# Reshaping a minibinder's interface with GrlR

The starting design was a helical minibinder of 73 residues that lay across the β-strands of GrlR, a negative regulator of type III secretion from Brevundimonas. All structures here were computer models, and the effects on binding were predicted from them rather than measured.

Target sequence: MDDGLYRIGFRTRLGTGYGVVVLQNGRIAGGDSSSFYTGSYTVQGARFTATLQLDRHTIVPVLRSVFGVERARIELQGDILGHEAIISGSSPDAPDVSFQAVLSRLA

Starting binder sequence: QDIDSTELLLFIKRTDPSAYRFVASVLEDFDDDEEDEEFLRAIARVFRRSKSKKLRAIAEELEKFLEKRKKKR

Predicted structure:
């Protein structure tokens, strides 16, 4: 998976959201309208794995998080197909944080 | 759940059980809003570009499903 800027589309039981992330040298960081994420990733063949920290950056009524929590540690796993990835995410500390995601390269 | 999403899920499950596990929760709770449609379209784009003929077949059916639901709105 190349270094770059990616759109991350994600869906939980609370809804669908979109954000952006930067992947660079095994590190991942990004955010959306209400939350940000930081962490690291590993690629082995076509397999993507990552550990992220999810936190809120903006707490206002109109900017509702689809993650259902203000902060959590997130485990990601998925498959890489070209410049895209299909990802599942969960948190051992927050069972309401379970989601599907699609990464698509922007730049 | 409507009949289109149930038939689609059965096709996906028979075609590629791993793909089924990824898309099942999305299709079971699918709302006809633009965010959900774009999310499924993103999945279809990934599957369409796969070297797997099974995933490309699933992408085609996802695209048909989205087109059909767009016309119902």
């Amino acid at each position: 998976m190349d270094d770059g800027l990616y759109r991350i589309g994600f869906r939980t039981r609370l809804g669908t959201g979109y954000g952006v992330v930067v992947l660079q040298n095994g590190r991942i960081a990004g955010g959306d309208s209400s939350s940000f994420y930081t962490g690291s990733y590993t690629v082995q063949g076509a397999r993507f794995t990552a550990t992220l920290q999810l936190d809120r950056h903006t707490i206002v009524p109109v900017l509702r998080s689809v993650f259902g929590v203000e902060r959590a540690r997130i485990e990601l796993q998925g498959d890489i197909l070209g410049h895209e990835a299909i990802i599942s995410g969960s948190s051992p500390d927050a069972p309401d944080v379970s989601f599907q995601a699609v990464l698509s390269r922007l730049a | 759940q409507d009949i289109d999403s149930t038939e689609l899920l059965l096709f996906i499950k028979r075609t590629d059980p791993s793909a089924y596990r990824f898309v099942a929760s999305v299709l079971e709770d699918f709302d006809d809003d633009e965010e959900d449609e774009e999310f499924l379209r993103a999945i279809a784009r990934v599957f369409r570009r796969s070297k797997s003929k099974k995933l490309r077949a699933i992408a085609e059916e996802l695209e048909k499903f989205l087109e059909k639901r767009k016309k119902k709105r």

The binder's third helix supplied most of the interface, with nonpolar side chains in the middle and charged ones toward either end, while its second helix lay alongside. Below, target residues are labelled as such, and all others belong to the binder. Each step was compared with the reference, meaning the best design up to that point.

## The nonpolar face of helix 3

The first step combined F39→V and I43→A. F39 lay against target G9, F10, R11, T16 and Q100 to V102, with a backbone hydrogen bond to target Y18, whereas I43 only grazed target V102. Computed binding fell sharply, and no reliable pose emerged. Shrinking both side chains probably left a hollow in the interface, though their effects could not be separated.

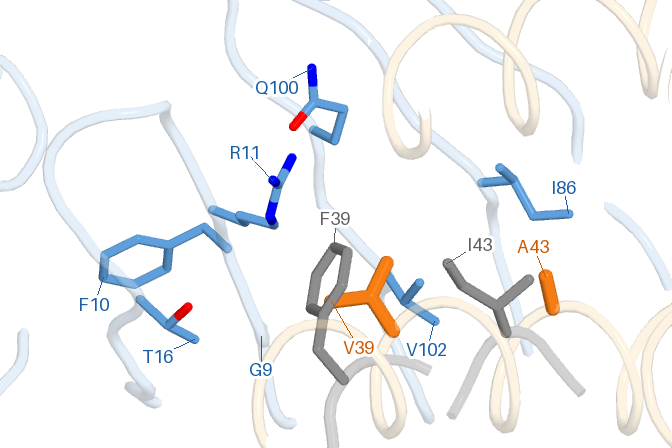
F39→V and I43→A near target G9, F10, R11 and V102, with old side chains gray, new ones orange and target residues blue. Throughout, dashed lines are the polar contacts of just the one model drawn; the text goes by what most predictions agree on, which may be fewer bonds.

Next, F47→Y added a hydroxyl to a ring that rested on target I86. This design came out ahead in the prediction and became the reference. Y47 kept that contact, I43 now also met target I86, and V26 gained a backbone hydrogen bond to target R11. The hydroxyl had no evident partner, so the benefit may have come from a subtle change in how the helices sat.

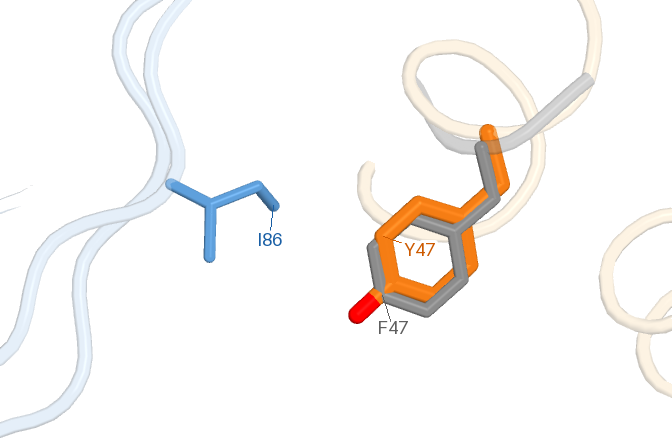
F47→Y beside target I86.

## The acidic end of helix 3

E35→A and E38→F were tried together. E35 touched target T16 and Y18, making a backbone hydrogen bond to the latter, while E38 lay against target Y18 and R7 and formed a salt bridge with the arginine. The pair finished far behind in the prediction and could not be placed with confidence. Removing negative charge beside a basic part of the target was a plausible cause.

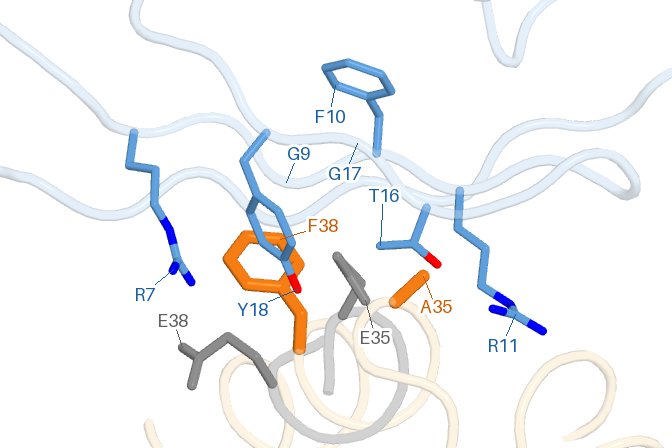
E35→A and E38→F, laid onto the earlier design's pose, near target R7, T16 and Y18.

E38→Y then changed only the glutamate paired with target R7. Computed binding dropped steeply, leaving the pose uncertain. An aromatic ring can stack on arginine, but here it apparently could not replace a flexible, negatively charged side chain.

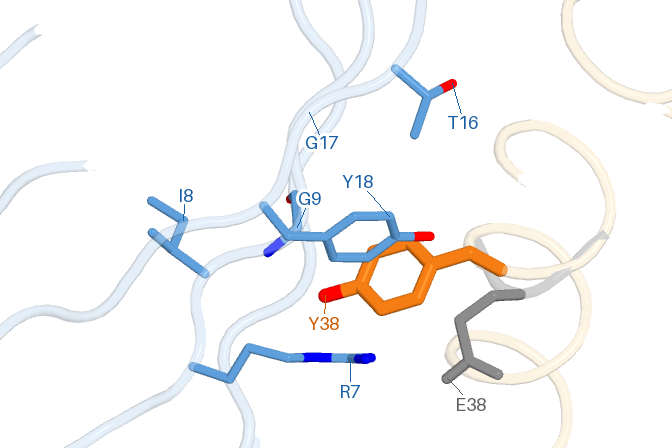
E38→Y, laid onto the earlier design's pose, near target R7 and Y18.

## Around target I86

F22→S in helix 2 came with L55→M in helix 4. F22 covered target I86 and Q100, and L55 just brushed target L81. The prediction put this variant far behind, with no dependable pose. Trading a large ring for a small polar group seemed the likelier cause, although neither mutation was tested alone.

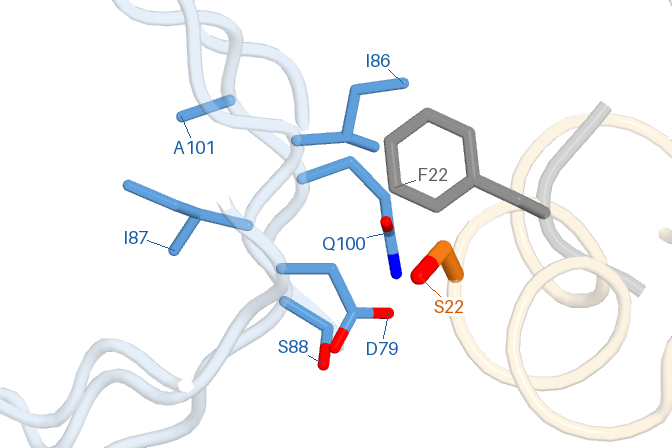
F22→S near target I86, I87 and Q100.

The following step paired V46→N with R49→Y. V46 sat among target L81, E84 and I86, and R49 made a salt bridge with target E84. Computed binding went down heavily, and the binder's position was unresolved. Putting an amide on a largely nonpolar patch could have been costly, as could losing the charge pair.

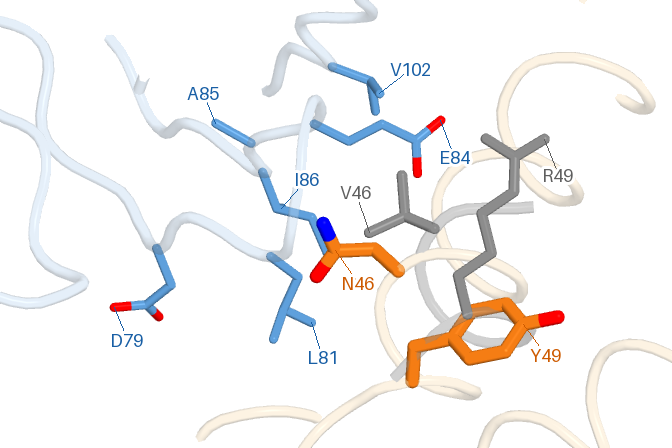
V46→N and R49→Y near target L81, E84 and I86.

## Between target R11, Y18 and V102

D36→S, A42→F and I43→R arrived together. D36 had a salt bridge to target R11 and a hydrogen bond to target T16, A42 touched target V102, and I43 leaned on target I86. A large fall in computed binding followed, without a trustworthy pose. The lost acid, the rigid new ring and a charge placed against nonpolar surface were all possible explanations.

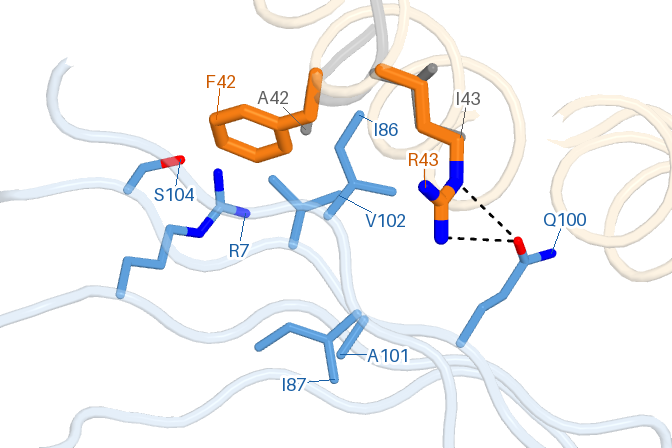
A42→F and I43→R near target R7, I86 and V102.

E35→L replaced just the glutamate lying on target T16 and Y18. It came out far behind in the prediction, and no convincing arrangement was found. Since alanine here had also been part of a losing variant, the site probably favored a polar or acidic side chain, even though E35 showed no salt bridge.

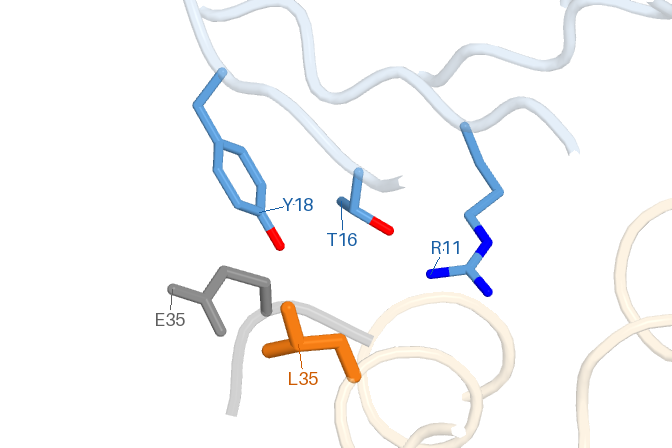
E35→L near target R11, T16 and Y18.

The next mutations were S25→A, D29→T and A42→M. In the reference, S25 hydrogen-bonded to target Q100, D29 had a backbone hydrogen bond to target R11, and A42 contacted target V102. Computed binding went up, and all three were carried forward.

A25 now rested against target Q100. T29 kept the backbone bond, added another hydrogen bond to target R11 and touched target R13, while M42 reached target R7 and Y18 as well as V102. Elsewhere, V26 shifted its packing from target R11 to Q100, and I43 eased away from target I86. Flexible methionine may have filled space that alanine left open, but the gain belonged to the set as a whole.

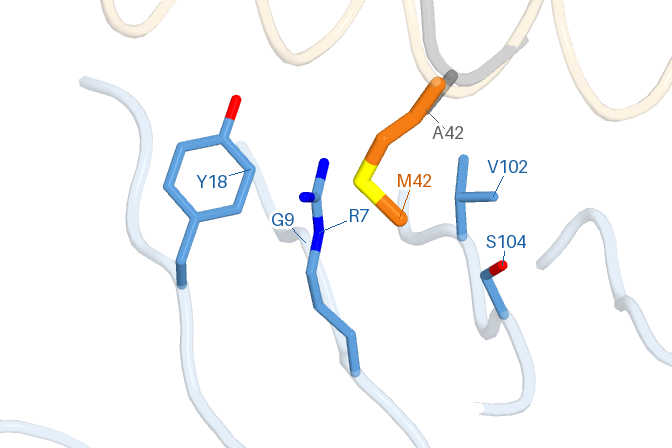
A42→M near target R7, Y18 and V102.

## The edge near target D79 and L81

S18→K was combined with V46→A. S18 had no lasting contact with the target, while V46 touched target L81, E84 and I86. The result came out ahead in the prediction and became the new reference. K18 formed a salt bridge with target D79, despite lying near the positive charge of target R47. A46 still met target E84 and I86, and L55 now settled against target L81. The new charge pair may have outweighed the repulsion, or the smaller residue may have let this edge sit closer.

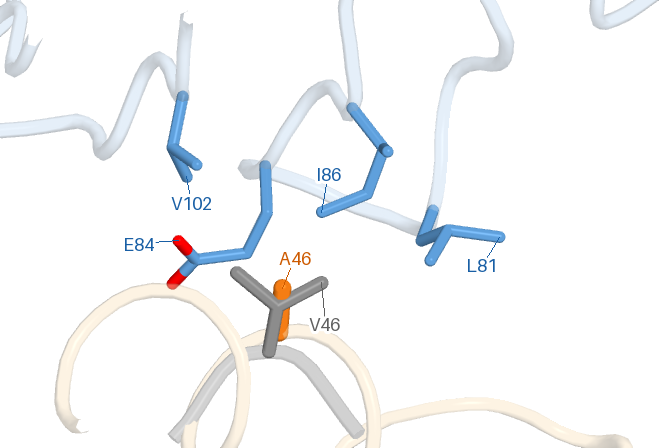
V46→A near target L81, E84 and I86.

## The center and its outskirts

F39→W, A46→V and R49→H altered the central ring over target G9 to R11, the alanine on target E84 and I86, and the arginine paired with target E84. Computed binding went down by a wide margin. W39 kept the ring's neighbors but packed against target Y18 in place of the backbone hydrogen bond. V46 regained target L81, and H49 found no steady partner.

The acidic end also loosened, as E35 lost its backbone bond to target Y18, D36 its hydrogen bond to target T16, and E38 its salt bridge to target R7. Added bulk may have displaced the helix, gaining packing at the expense of polar contacts.

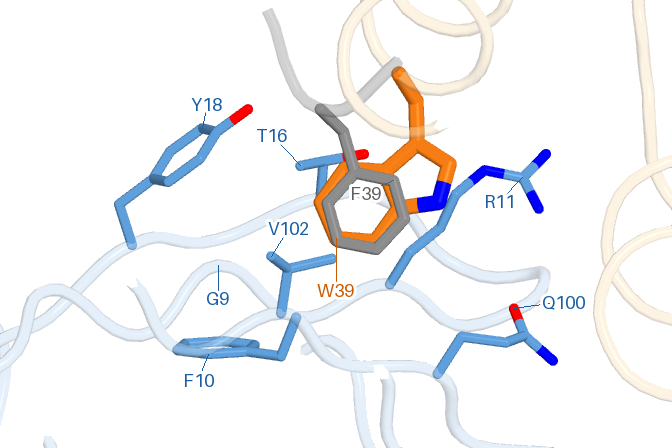
F39→W among target G9, R11, Y18 and V102.

I3→E and I43→V changed a residue with no steady target contact and one that only skimmed target I86 and V102. Computed binding was essentially unchanged, so the reference stayed. E3 remained unengaged, V43 skimmed the same residues, and R49 added packing against target E84. Neither mutation seemed to disturb anything the interface relied on.

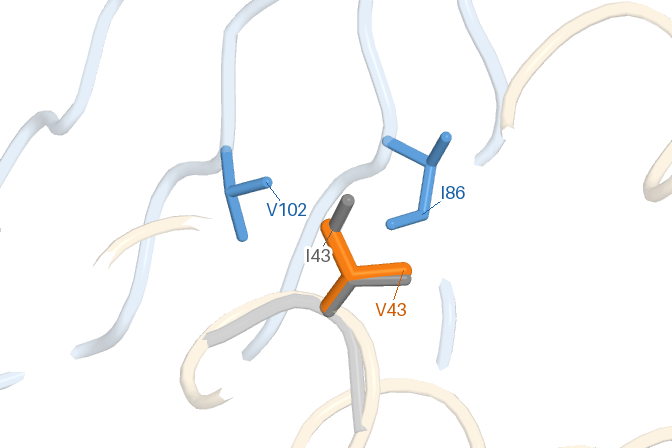
I43→V near target I86 and V102.

F39→V was then tried alone, removing the ring that spanned target G9 to R11, T16 and Q100 to V102. The variant fell behind in the prediction. V39 kept the backbone bond to target Y18 and packed against that residue, but lost the rest of the patch. Glycine leaves a low spot on a sheet, and valine was probably too short to fill the one at target G9. The loss was milder than in the first step, which had included I43→A and used a different reference.

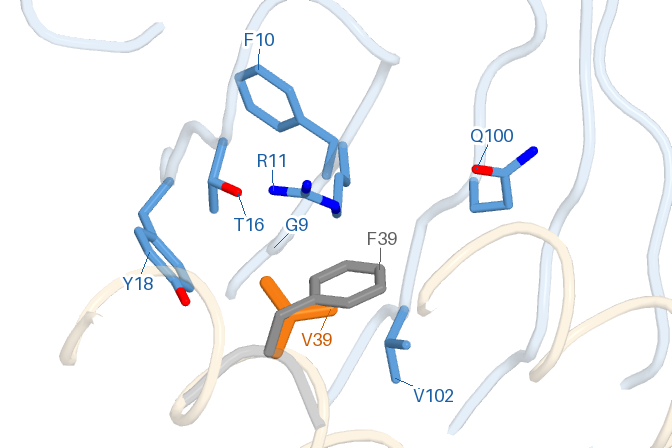
F39→V among target G9, R11, Y18 and V102.

## The outer surface and helix 2

Q1→M, S5→A and E37→R all involved residues without a stable hold on the target. The prediction came out about level, and none was kept. The new side chains made no steady contacts either, which probably explained why even a charge reversal mattered so little.

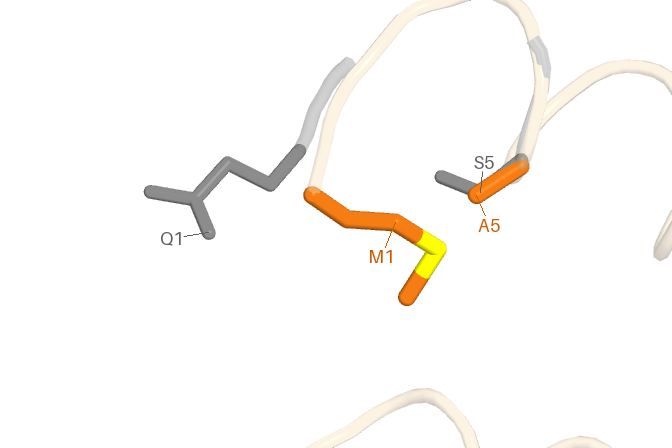
Q1→M and S5→A, with no target residue close enough to be drawn.

S5→A appeared again with V26→I. S5 was uninvolved in the interface, whereas V26 touched target Q100 and had a backbone hydrogen bond to target R11. Computed binding went down. I26 packed against target R11 and Q100 without that bond, and T29 lost touch with target R13, although F22 gained a backbone bond to target Q100. Because A5 made no steady contact and had been part of a neutral step, crowding by isoleucine's extra carbon was the likelier cause.

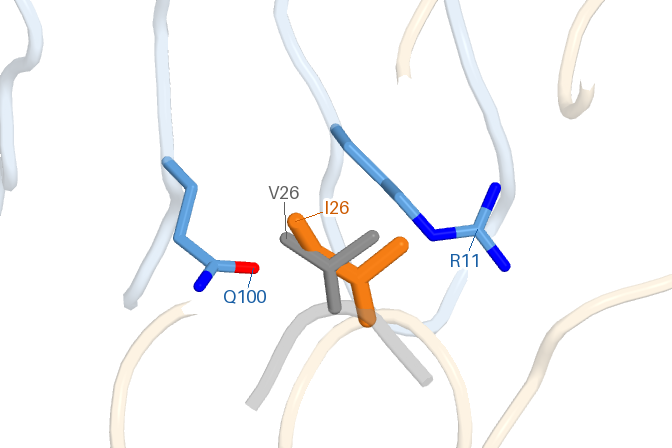
V26→I beside target R11 and Q100.

## Helix 3 between target R7 and I86

M42→E was paired with A46→V. In the reference, M42 spread over target R7, G9, Y18 and V102, and A46 touched target E84 and I86. This combination came out behind in the prediction. E42 made a salt bridge with target R7 and still touched target V102, but left target G9 and Y18, while V46 again reached target L81.

Meanwhile, E38 lost its own salt bridge to target R7, and E35 and D36 lost their hydrogen bonds to target Y18 and T16. The new acid may simply have competed with E38. However, the same losses had accompanied the previous A46→V variant, so valine may have shifted the helix in this background, despite coexisting with those bonds in the starting design.

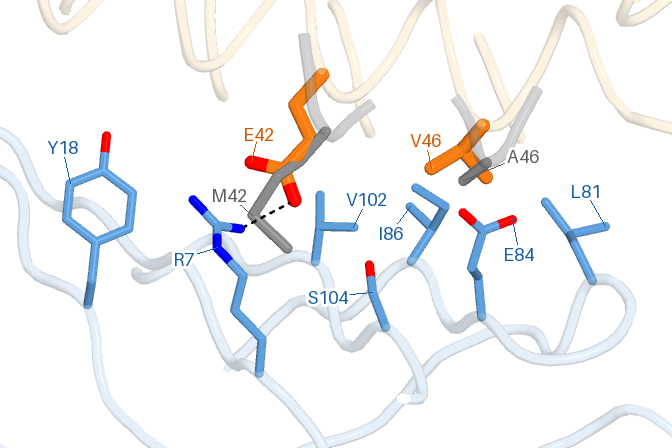
M42→E and A46→V near target R7, Y18, L81 and I86.

## The whole interface

The best design carried S18→K, S25→A, D29→T, A42→M, V46→A and F47→Y. It came out far ahead of the start in the prediction, with a confidently modelled interface.

Final binder sequence: QDIDSTELLLFIKRTDPKAYRFVAAVLETFDDDEEDEEFLRMIARAYRRSKSKKLRAIAEELEKFLEKRKKKR

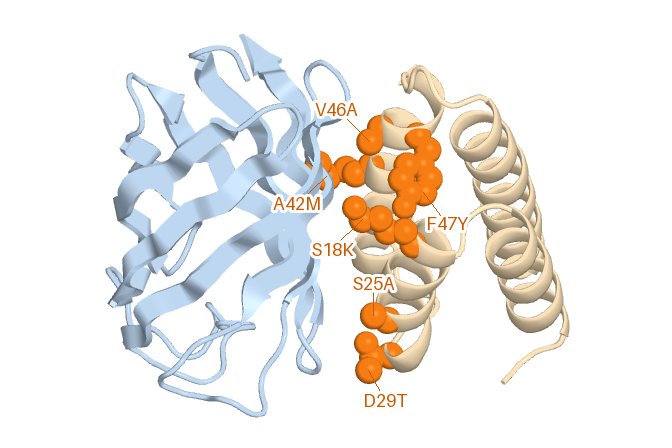
The final complex, with the target pale blue, the binder pale orange and side chains that differ from the start as orange spheres.

The predictions favored a closely fitted nonpolar center, with phenylalanine at binder position 39 over the patch around target G9, phenylalanine at 22 on target I86 and Q100, and tyrosine at 47 on target L81 and I86. Around these, the preferred combination had flexible methionine at 42, valine at 26 and alanine at 25 and 46. Of the retained mutations, only F47→Y was tested alone.

At the rim, the predictions favored complementary polar groups: E35 by target Y18, D36 and T29 by target R11, E38 by target R7, K18 by target D79, and R49 by target E84. They argued most directly against valine at binder position 39, leucine at 35 and an aromatic ring at 38. Combined mutations also cautioned against extra bulk at 26 or 39 and against polar side chains at 22, 43 or 46, while changes away from the interface offered no predicted gain.